The target is a YCII-related domain-containing protein. Its binding site spans a helical face, several neighboring strands and the loops around them. The binder is a 70-residue minibinder with three helices.

Target sequence: MARYMLSVHSREGEVREPPTEEEMQRSHAQLGVIEREMAAEGAWVFSARLHEAGTATVVRMSGDEVLTTDGPFAESKDHLGGFYLIEAADLDAALGWAAKVTAAIGVPIEVRPLAGFADEPRA

Starting binder: DDEEEEELLQQFMQALMDAMRDDDDGEEEAEEVMREFEEENGDAELIAEADRYFLLFILYFNRRRPRRRR

Computed backbone of the complex, before any changes:
């Protein structure tokens, strides 16, 4: 078993109409099914949602001084909205979960294996 | 009970959709809606339901443009 981060992004500048109530309810229900399946198979480790990208702050060194800059990294057009941390047998299994998620919400999912280890969640 | 929880979730979803229609302050409205929902409800399953709606809201707002705050 290995751990993977499934990162949910949306791309800035892809202007679209707001989802309808029906679209919101459908995606919500589909995510609920996926999350329950993850838990039932022992795949779910942790998940989180983030506030919108404009609430980010970048902190870096500039010479000997700490510099803080409002907003996300200026070069990034793909903004993290949330993530799942999962346990899966291999990458193919993790990609299977990511395929379900992207089908439910219509945005790209980045799958990245964790290097080393992570703390165990409480059961 | 289950009927009250469904009503709370529908009200929450509607508040997020109203925030999506607000051209100026929508993300601030959604942050407050989520914060208040979490303060008023301690049930982990209910919070997880709300989080799924919140994700859909955030993905919508990230498409428009990021807003800066401190």
């Amino acid at each position: 078993m290995a751990r993977y981060m499934l990162s949910v992004h949306s791309r800035e500048g892809e202007v679209r109409e707001p989802p309808t109530e029906e679209e919101m309810q459908r995606s919500h229900a589909q995510l609920g099914v996926i999350e329950r399946e993850m838990a039932a198979e022992g795949a779910w480790v942790f998940s989180a949602r983030l506030h919108e990208a404009g609430t980010a702050t970048v902190v870096r060194m500039s010479g000997d001084e700490v510099l803080t800059t409002d907003g996300p990294f200026a070069e990034s057009k793909d903004h993290l909205g949330g993530f799942y941390l999962i346990e899966a047998a291999d990458l193919d299994a993790a990609l299977g979960w990511a395929a379900k998620v992207t089908a439910a919400i219509g945005v790209p999912i980045e799958v990245r294996p964790l290097a080393g280890f992570a703390d165990e969640p409480r059961a | 009970d289950d009927e009250e929880e469904e009503e709370l979730l529908q009200q929450f979803m509607q508040a997020l959709m109203d925030a999506m229609r607000d051209d100026d302050d929508g993300e601030e409205e959604a942050e407050e809606v989520m914060r208040e929902f979490e303060e008023e409800n301690g049930d982990a399953e209910l919070i997880a339901e709300a989080d799924r709606y919140f994700l859909l809201f955030i993905l919508y707002f990230n498409r428009r443009r990021p807003r800066r705050r401190r």

Every rise, fall or lack of change described here is a computed estimate, and the structures, too, are modelled rather than measured. Each variant is made from, and compared with, the best design so far, called the template.

## Variant 1: F54M

F54M, in helix 3, gives higher predicted affinity. Phe54 lies against the target's His51, whereas the flexible methionine lies against its Arg49. Nearby, binder Asp51 trades a backbone hydrogen bond for a salt bridge with Arg49, and binder Glu31 gains a hydrogen bond to His51. The benefit may come from these polar pairings. This variant becomes the template.

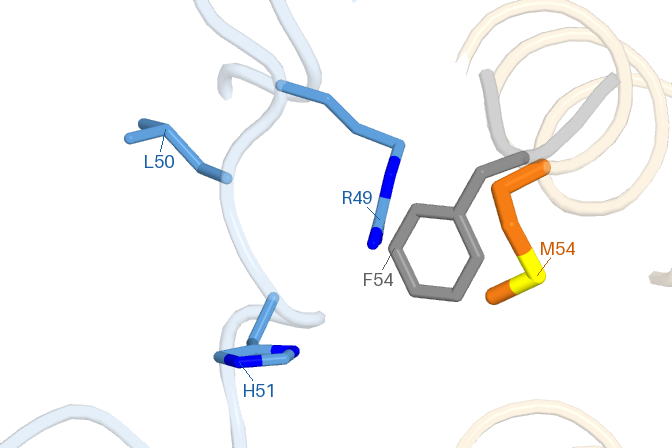
F54M beside target Arg49, Leu50 and His51, with the old side chain gray, the new one orange and target residues blue. Here and below, any dashes link polar atoms that lie close in one sampled model; a bond that most other predictions lack is treated as absent in the text.

## Variant 2: E31D+D51K+Y53L+M54N

Predicted affinity is much lower with E31D+D51K+Y53L+M54N. No reliable binding pose emerges, so only the old contacts offer clues. Binder Glu31 and Asp51 both form salt bridges with target Arg49, and shortening one acid while making the other positive plausibly disrupts that pairing. Replacing the packing side chains of binder Tyr53 and Met54 may add to the cost.

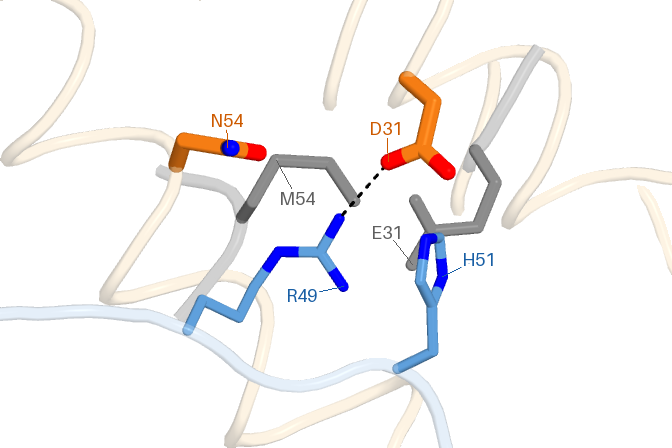
E31D and M54N with target Arg49 and His51.

## Variant 3: M17K+E27Y+E31W+L55Q

M17K+E27Y+E31W+L55Q, spread over all three helices, sharply lowers predicted affinity. The binder shifts, and its Lys17 loses methionine's contacts with target Thr20 and Glu21. Both new aromatic rings touch target His51, but Trp31 cannot replace glutamate's salt bridge to target Arg49. Binder Gln55 rests against that arginine, bringing a polar group near the strands. No single mutation can be blamed.

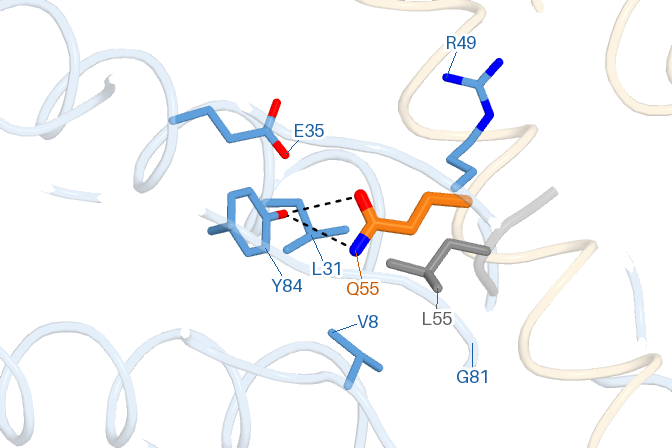
L55Q among target Val8, Leu31, Arg49 and Tyr84.

## Variant 4: R52H

R52H alone makes predicted affinity much lower. Arg52, in binder helix 3, stretches along target His28, Leu31 and Gly32 and forms a salt bridge with Glu35 on the same helix. Histidine loses the Gly32 contact and replaces the salt bridge with a hydrogen bond. Its shorter reach and mostly neutral ring probably explain the drop.

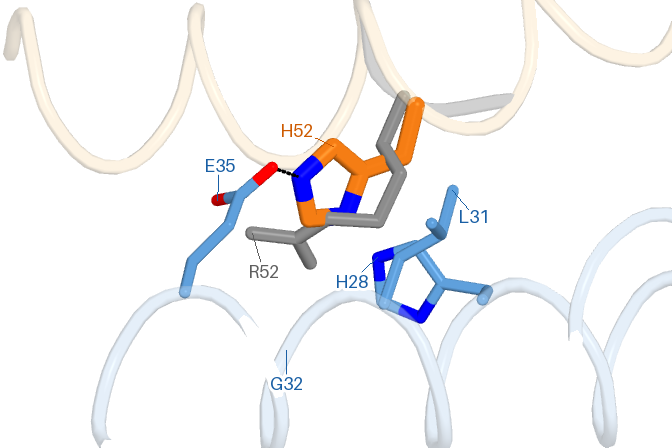
R52H against target His28, Leu31, Gly32 and Glu35.

## Variant 5: R21W+E49D+L55F+L59I

With R21W+E49D+L55F+L59I, predicted affinity is higher. Where binder Leu55 only grazes the strands, the larger Phe55 settles against target Arg49, Gly82 and Tyr84. Trp21, in helix 1, reaches target Pro18 from a position that previously had no stable contact.

Binder Asp49 keeps the backbone hydrogen bond to target His28, and Ile59 stays on target Val8 and Val107 while losing a backbone bond to Arg16. Added aromatic packing is a likely benefit, although the four effects are not separated here. All four mutations enter the template.

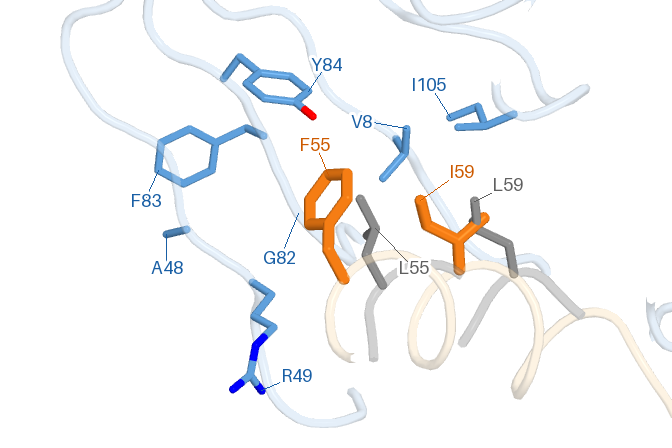
L55F and L59I with target Val8, Arg49, Gly82, Tyr84 and Ile105.

## Variant 6: M13R+N62H

M13R+N62H has much lower predicted affinity. In helix 1, Met13's packing against target Glu21 and Gln25 gives way to a hydrogen bond with Gln25, while binder Gln10 loses its own bond to that residue. In helix 3, His62 engages target His51 and Glu52, where asparagine had little contact with anything. These additions apparently fail to repay the losses, though either mutation could be responsible.

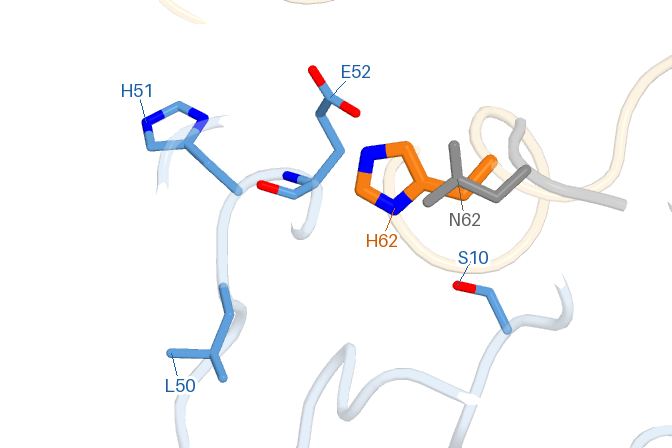
N62H near target Ser10, Leu50, His51 and Glu52.

## Variant 7: R63Y

R63Y leaves predicted affinity essentially unchanged. Arg63, late in helix 3, only brushes target Glu14. Tyrosine lies against target Arg16 and Val107, and its backbone hydrogen-bonds to that of Arg16. The contacts do not explain why this brings no gain, and the template keeps arginine.

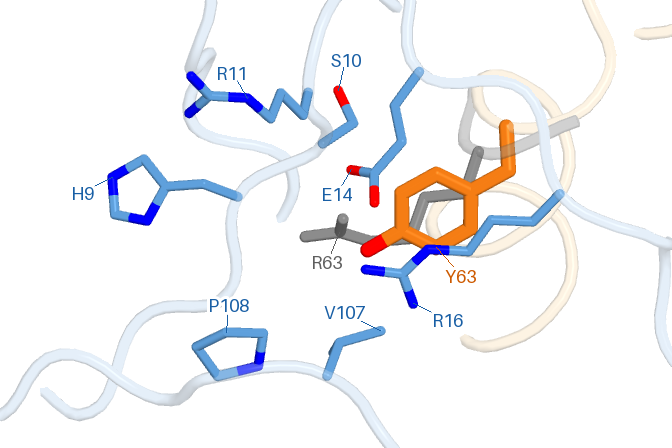
R63Y with target Glu14, Arg16 and Val107.

## Variant 8: R52K

Predicted affinity is lower for R52K. Lysine preserves the salt bridge to target Glu35 and the contacts with His28, Leu31 and Gly32, but no longer packs against Glu35. The penalty is smaller than with histidine, which suggests that positive charge matters and that arginine's broad, flat tip adds something more.

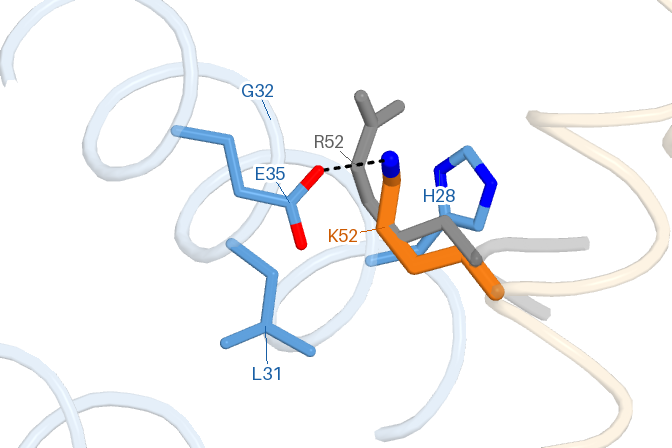
R52K against target His28, Leu31, Gly32 and Glu35.

## Variant 9: L56E+R65K

L56E+R65K, both in helix 3, brings much lower predicted affinity. Binder Leu56 nestles among target Met24, Ser27, His28, Leu31 and Ile105, of which glutamate retains only Met24. Position 65 moves from target Val15 to Glu12. The likelier cause is the charge at position 56, since a carboxylate is costly to strip of water in largely nonpolar surroundings.

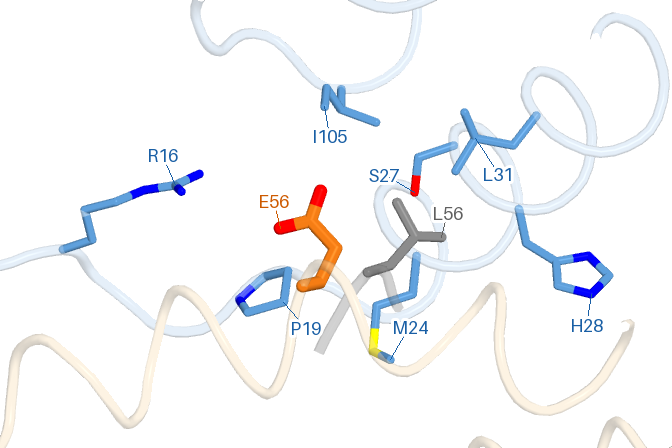
L56E among target Met24, Ser27, His28, Leu31 and Ile105.

## Variant 10: M20F+L56F

For M20F+L56F, predicted affinity is far lower. Binder Phe56 touches target Pro19, Met24 and Ser27 but gives up leucine's contacts with His28, Leu31 and Ile105. In helix 1, position 20 switches from target Pro19 to Pro18. The pocket around position 56 seems to select for shape as well as hydrophobicity, although M20F may share the blame.

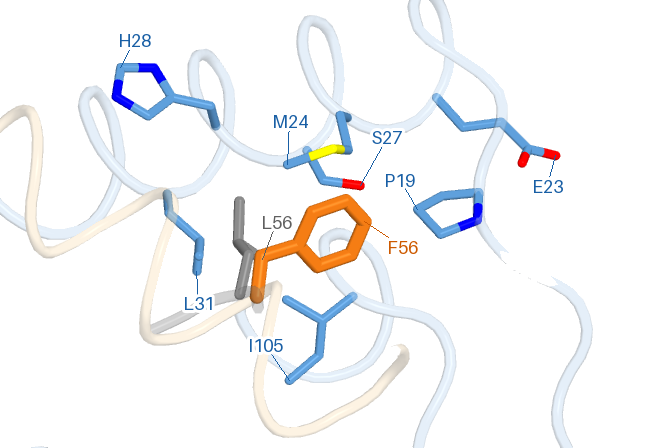
L56F with target Pro19, Met24, Ser27, His28 and Ile105.

## Variant 11: R64V+R67F

R64V+R67F, near the binder's C terminus, yields higher predicted affinity. The two arginines make little or no contact. Val64 instead lies along the target loop from Val15 to Pro18, and Phe67 rests on target Arg16. Nonpolar side chains probably suit the loop's carbon surfaces, and less positive charge near Arg16 may help. The template takes both mutations.

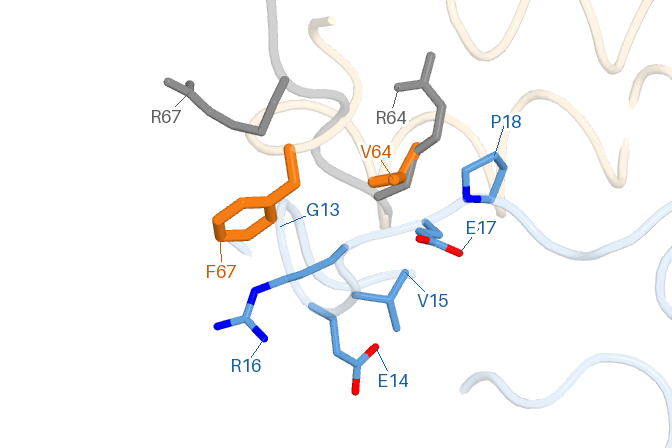
R64V and R67F along the target loop from Gly13 to Pro18.

## Variant 12: E27N

E27N, in helix 2, lowers predicted affinity. Glu27 packs against target His51 and hydrogen-bonds both to it and to the backbone of Glu52. The shorter asparagine keeps only packing against Glu52. Removing a negative charge beside this target glutamate might seem helpful, but the lost bonds appear to be worth more.

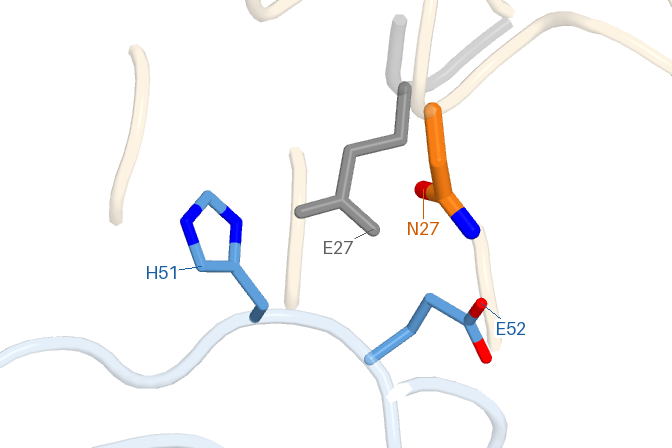
E27N beside target His51 and Glu52.

## Variant 13: D51N+L56K+F57Y+N62R

Predicted affinity is much lower with D51N+L56K+F57Y+N62R, all in helix 3. The binder changes position, and its Asn51 offers target Arg49 a hydrogen bond in place of a salt bridge. Lys56 loses leucine's packing against target Met24, His28 and Ile105. Arg62 abandons the hydrogen bonds that Asn62 now makes to target Ser10, Gly13 and His79, and approaches the like-charged Arg49. Position 57 only skims target Met24 either way, so the other three mutations are the stronger suspects.

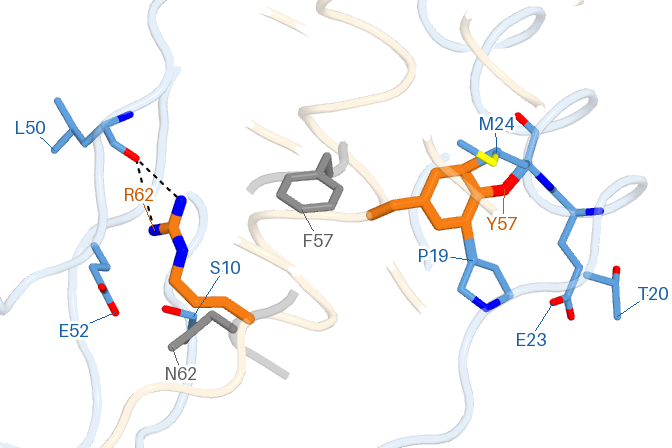
N62R and F57Y with target Ser10, Met24, Leu50 and Glu52.

## Variant 14: Q14H+R52H+M54Q+V64I

Q14H+R52H+M54Q+V64I greatly lowers predicted affinity. Binder His14 preserves the contacts with target Glu21, but Gln54 lets go of target Arg49, and Ile64 of target Arg16. His52 hydrogen-bonds to target His28, Glu35 and Arg49, yet again lacks the salt bridge. Given its effect alone in variant 4, R52H could account for much of the loss.

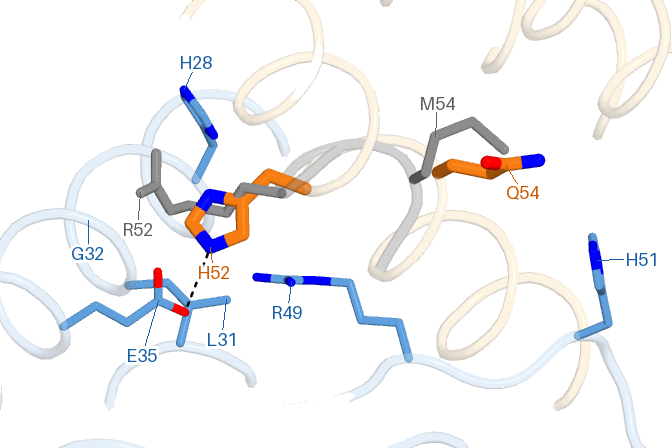
R52H and M54Q with target His28, Glu35, Arg49 and His51.

## Variant 15: E27R+E31I+R52L+F55R

With E27R+E31I+R52L+F55R, predicted affinity is far lower. The binder cannot be placed with confidence, so its new contacts are unknown. The mutations remove side chains that bond to target His51, Arg49 and Glu35, and put a charge where Phe55 meets target Val8, Leu31 and Tyr84. Any of these changes could be costly.

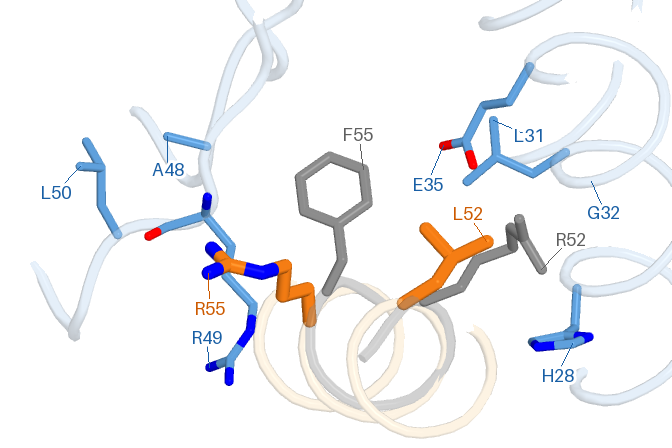
F55R and R52L laid onto the template's pose, near target Leu31, Glu35 and Arg49.

## Variant 16: Q10R+F55L

Q10R+F55L has lower predicted affinity. In helix 1, Arg10 loses glutamine's hydrogen bond to target Gln25. Leucine, restored at position 55, only loosely meets target Val8, Arg49, Gly82 and Tyr84, which phenylalanine covers. This supports a role for the ring in variant 5, without isolating it. The template is unchanged.

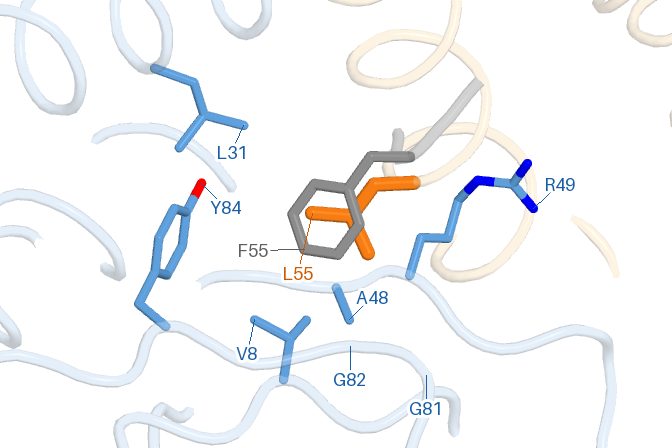
F55L among target Val8, Leu31, Arg49, Gly82 and Tyr84.

## What the target wants

The best design is variant 11, which carries R21W+E49D+F54M+L55F+L59I+R64V+R67F. Its predicted affinity is much higher than the starting binder's, and its interface is modelled with confidence.

Final binder: DDEEEEELLQQFMQALMDAMWDDDDGEEEAEEVMREFEEENGDAELIADADRYMFLFIIYFNRVRPFRRR

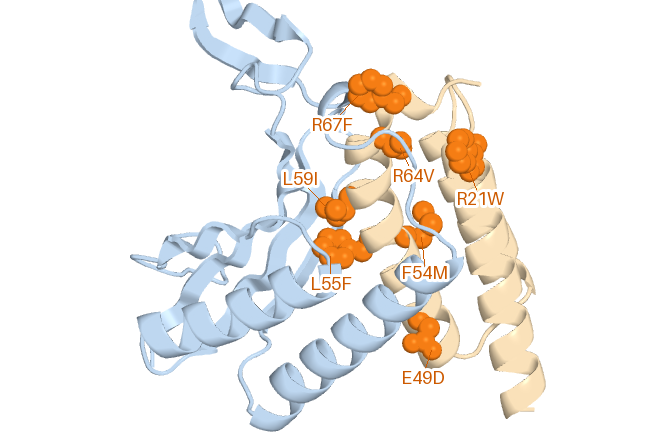
The whole final complex, with the target pale blue, the binder pale orange and side chains that differ from the start as orange spheres.

Binder helix 3 carries most of the interface. At its center, the predictions favor fitted nonpolar side chains: an aromatic ring at 55 over the target's strands, leucine at 56 between target Met24 and Ile105, and methionine over phenylalanine at 54. Toward the edge, they favor designs with Trp21, Val64 and Phe67 against the target's Val15 to Pro18 loop, although these arrive only in combinations.

Around this core, the predictions favor specific polar partners: binder Arg52 for target Glu35, binder Glu27 for target His51 and, less certainly, acids at 31 and 51 for target Arg49 and asparagine at 62 for target Ser10 and His79. They argue against replacing Arg52, even with lysine, and against designs that put a charge at 55 or 56, a bulky ring at 56, or a positive side chain beside target Arg49.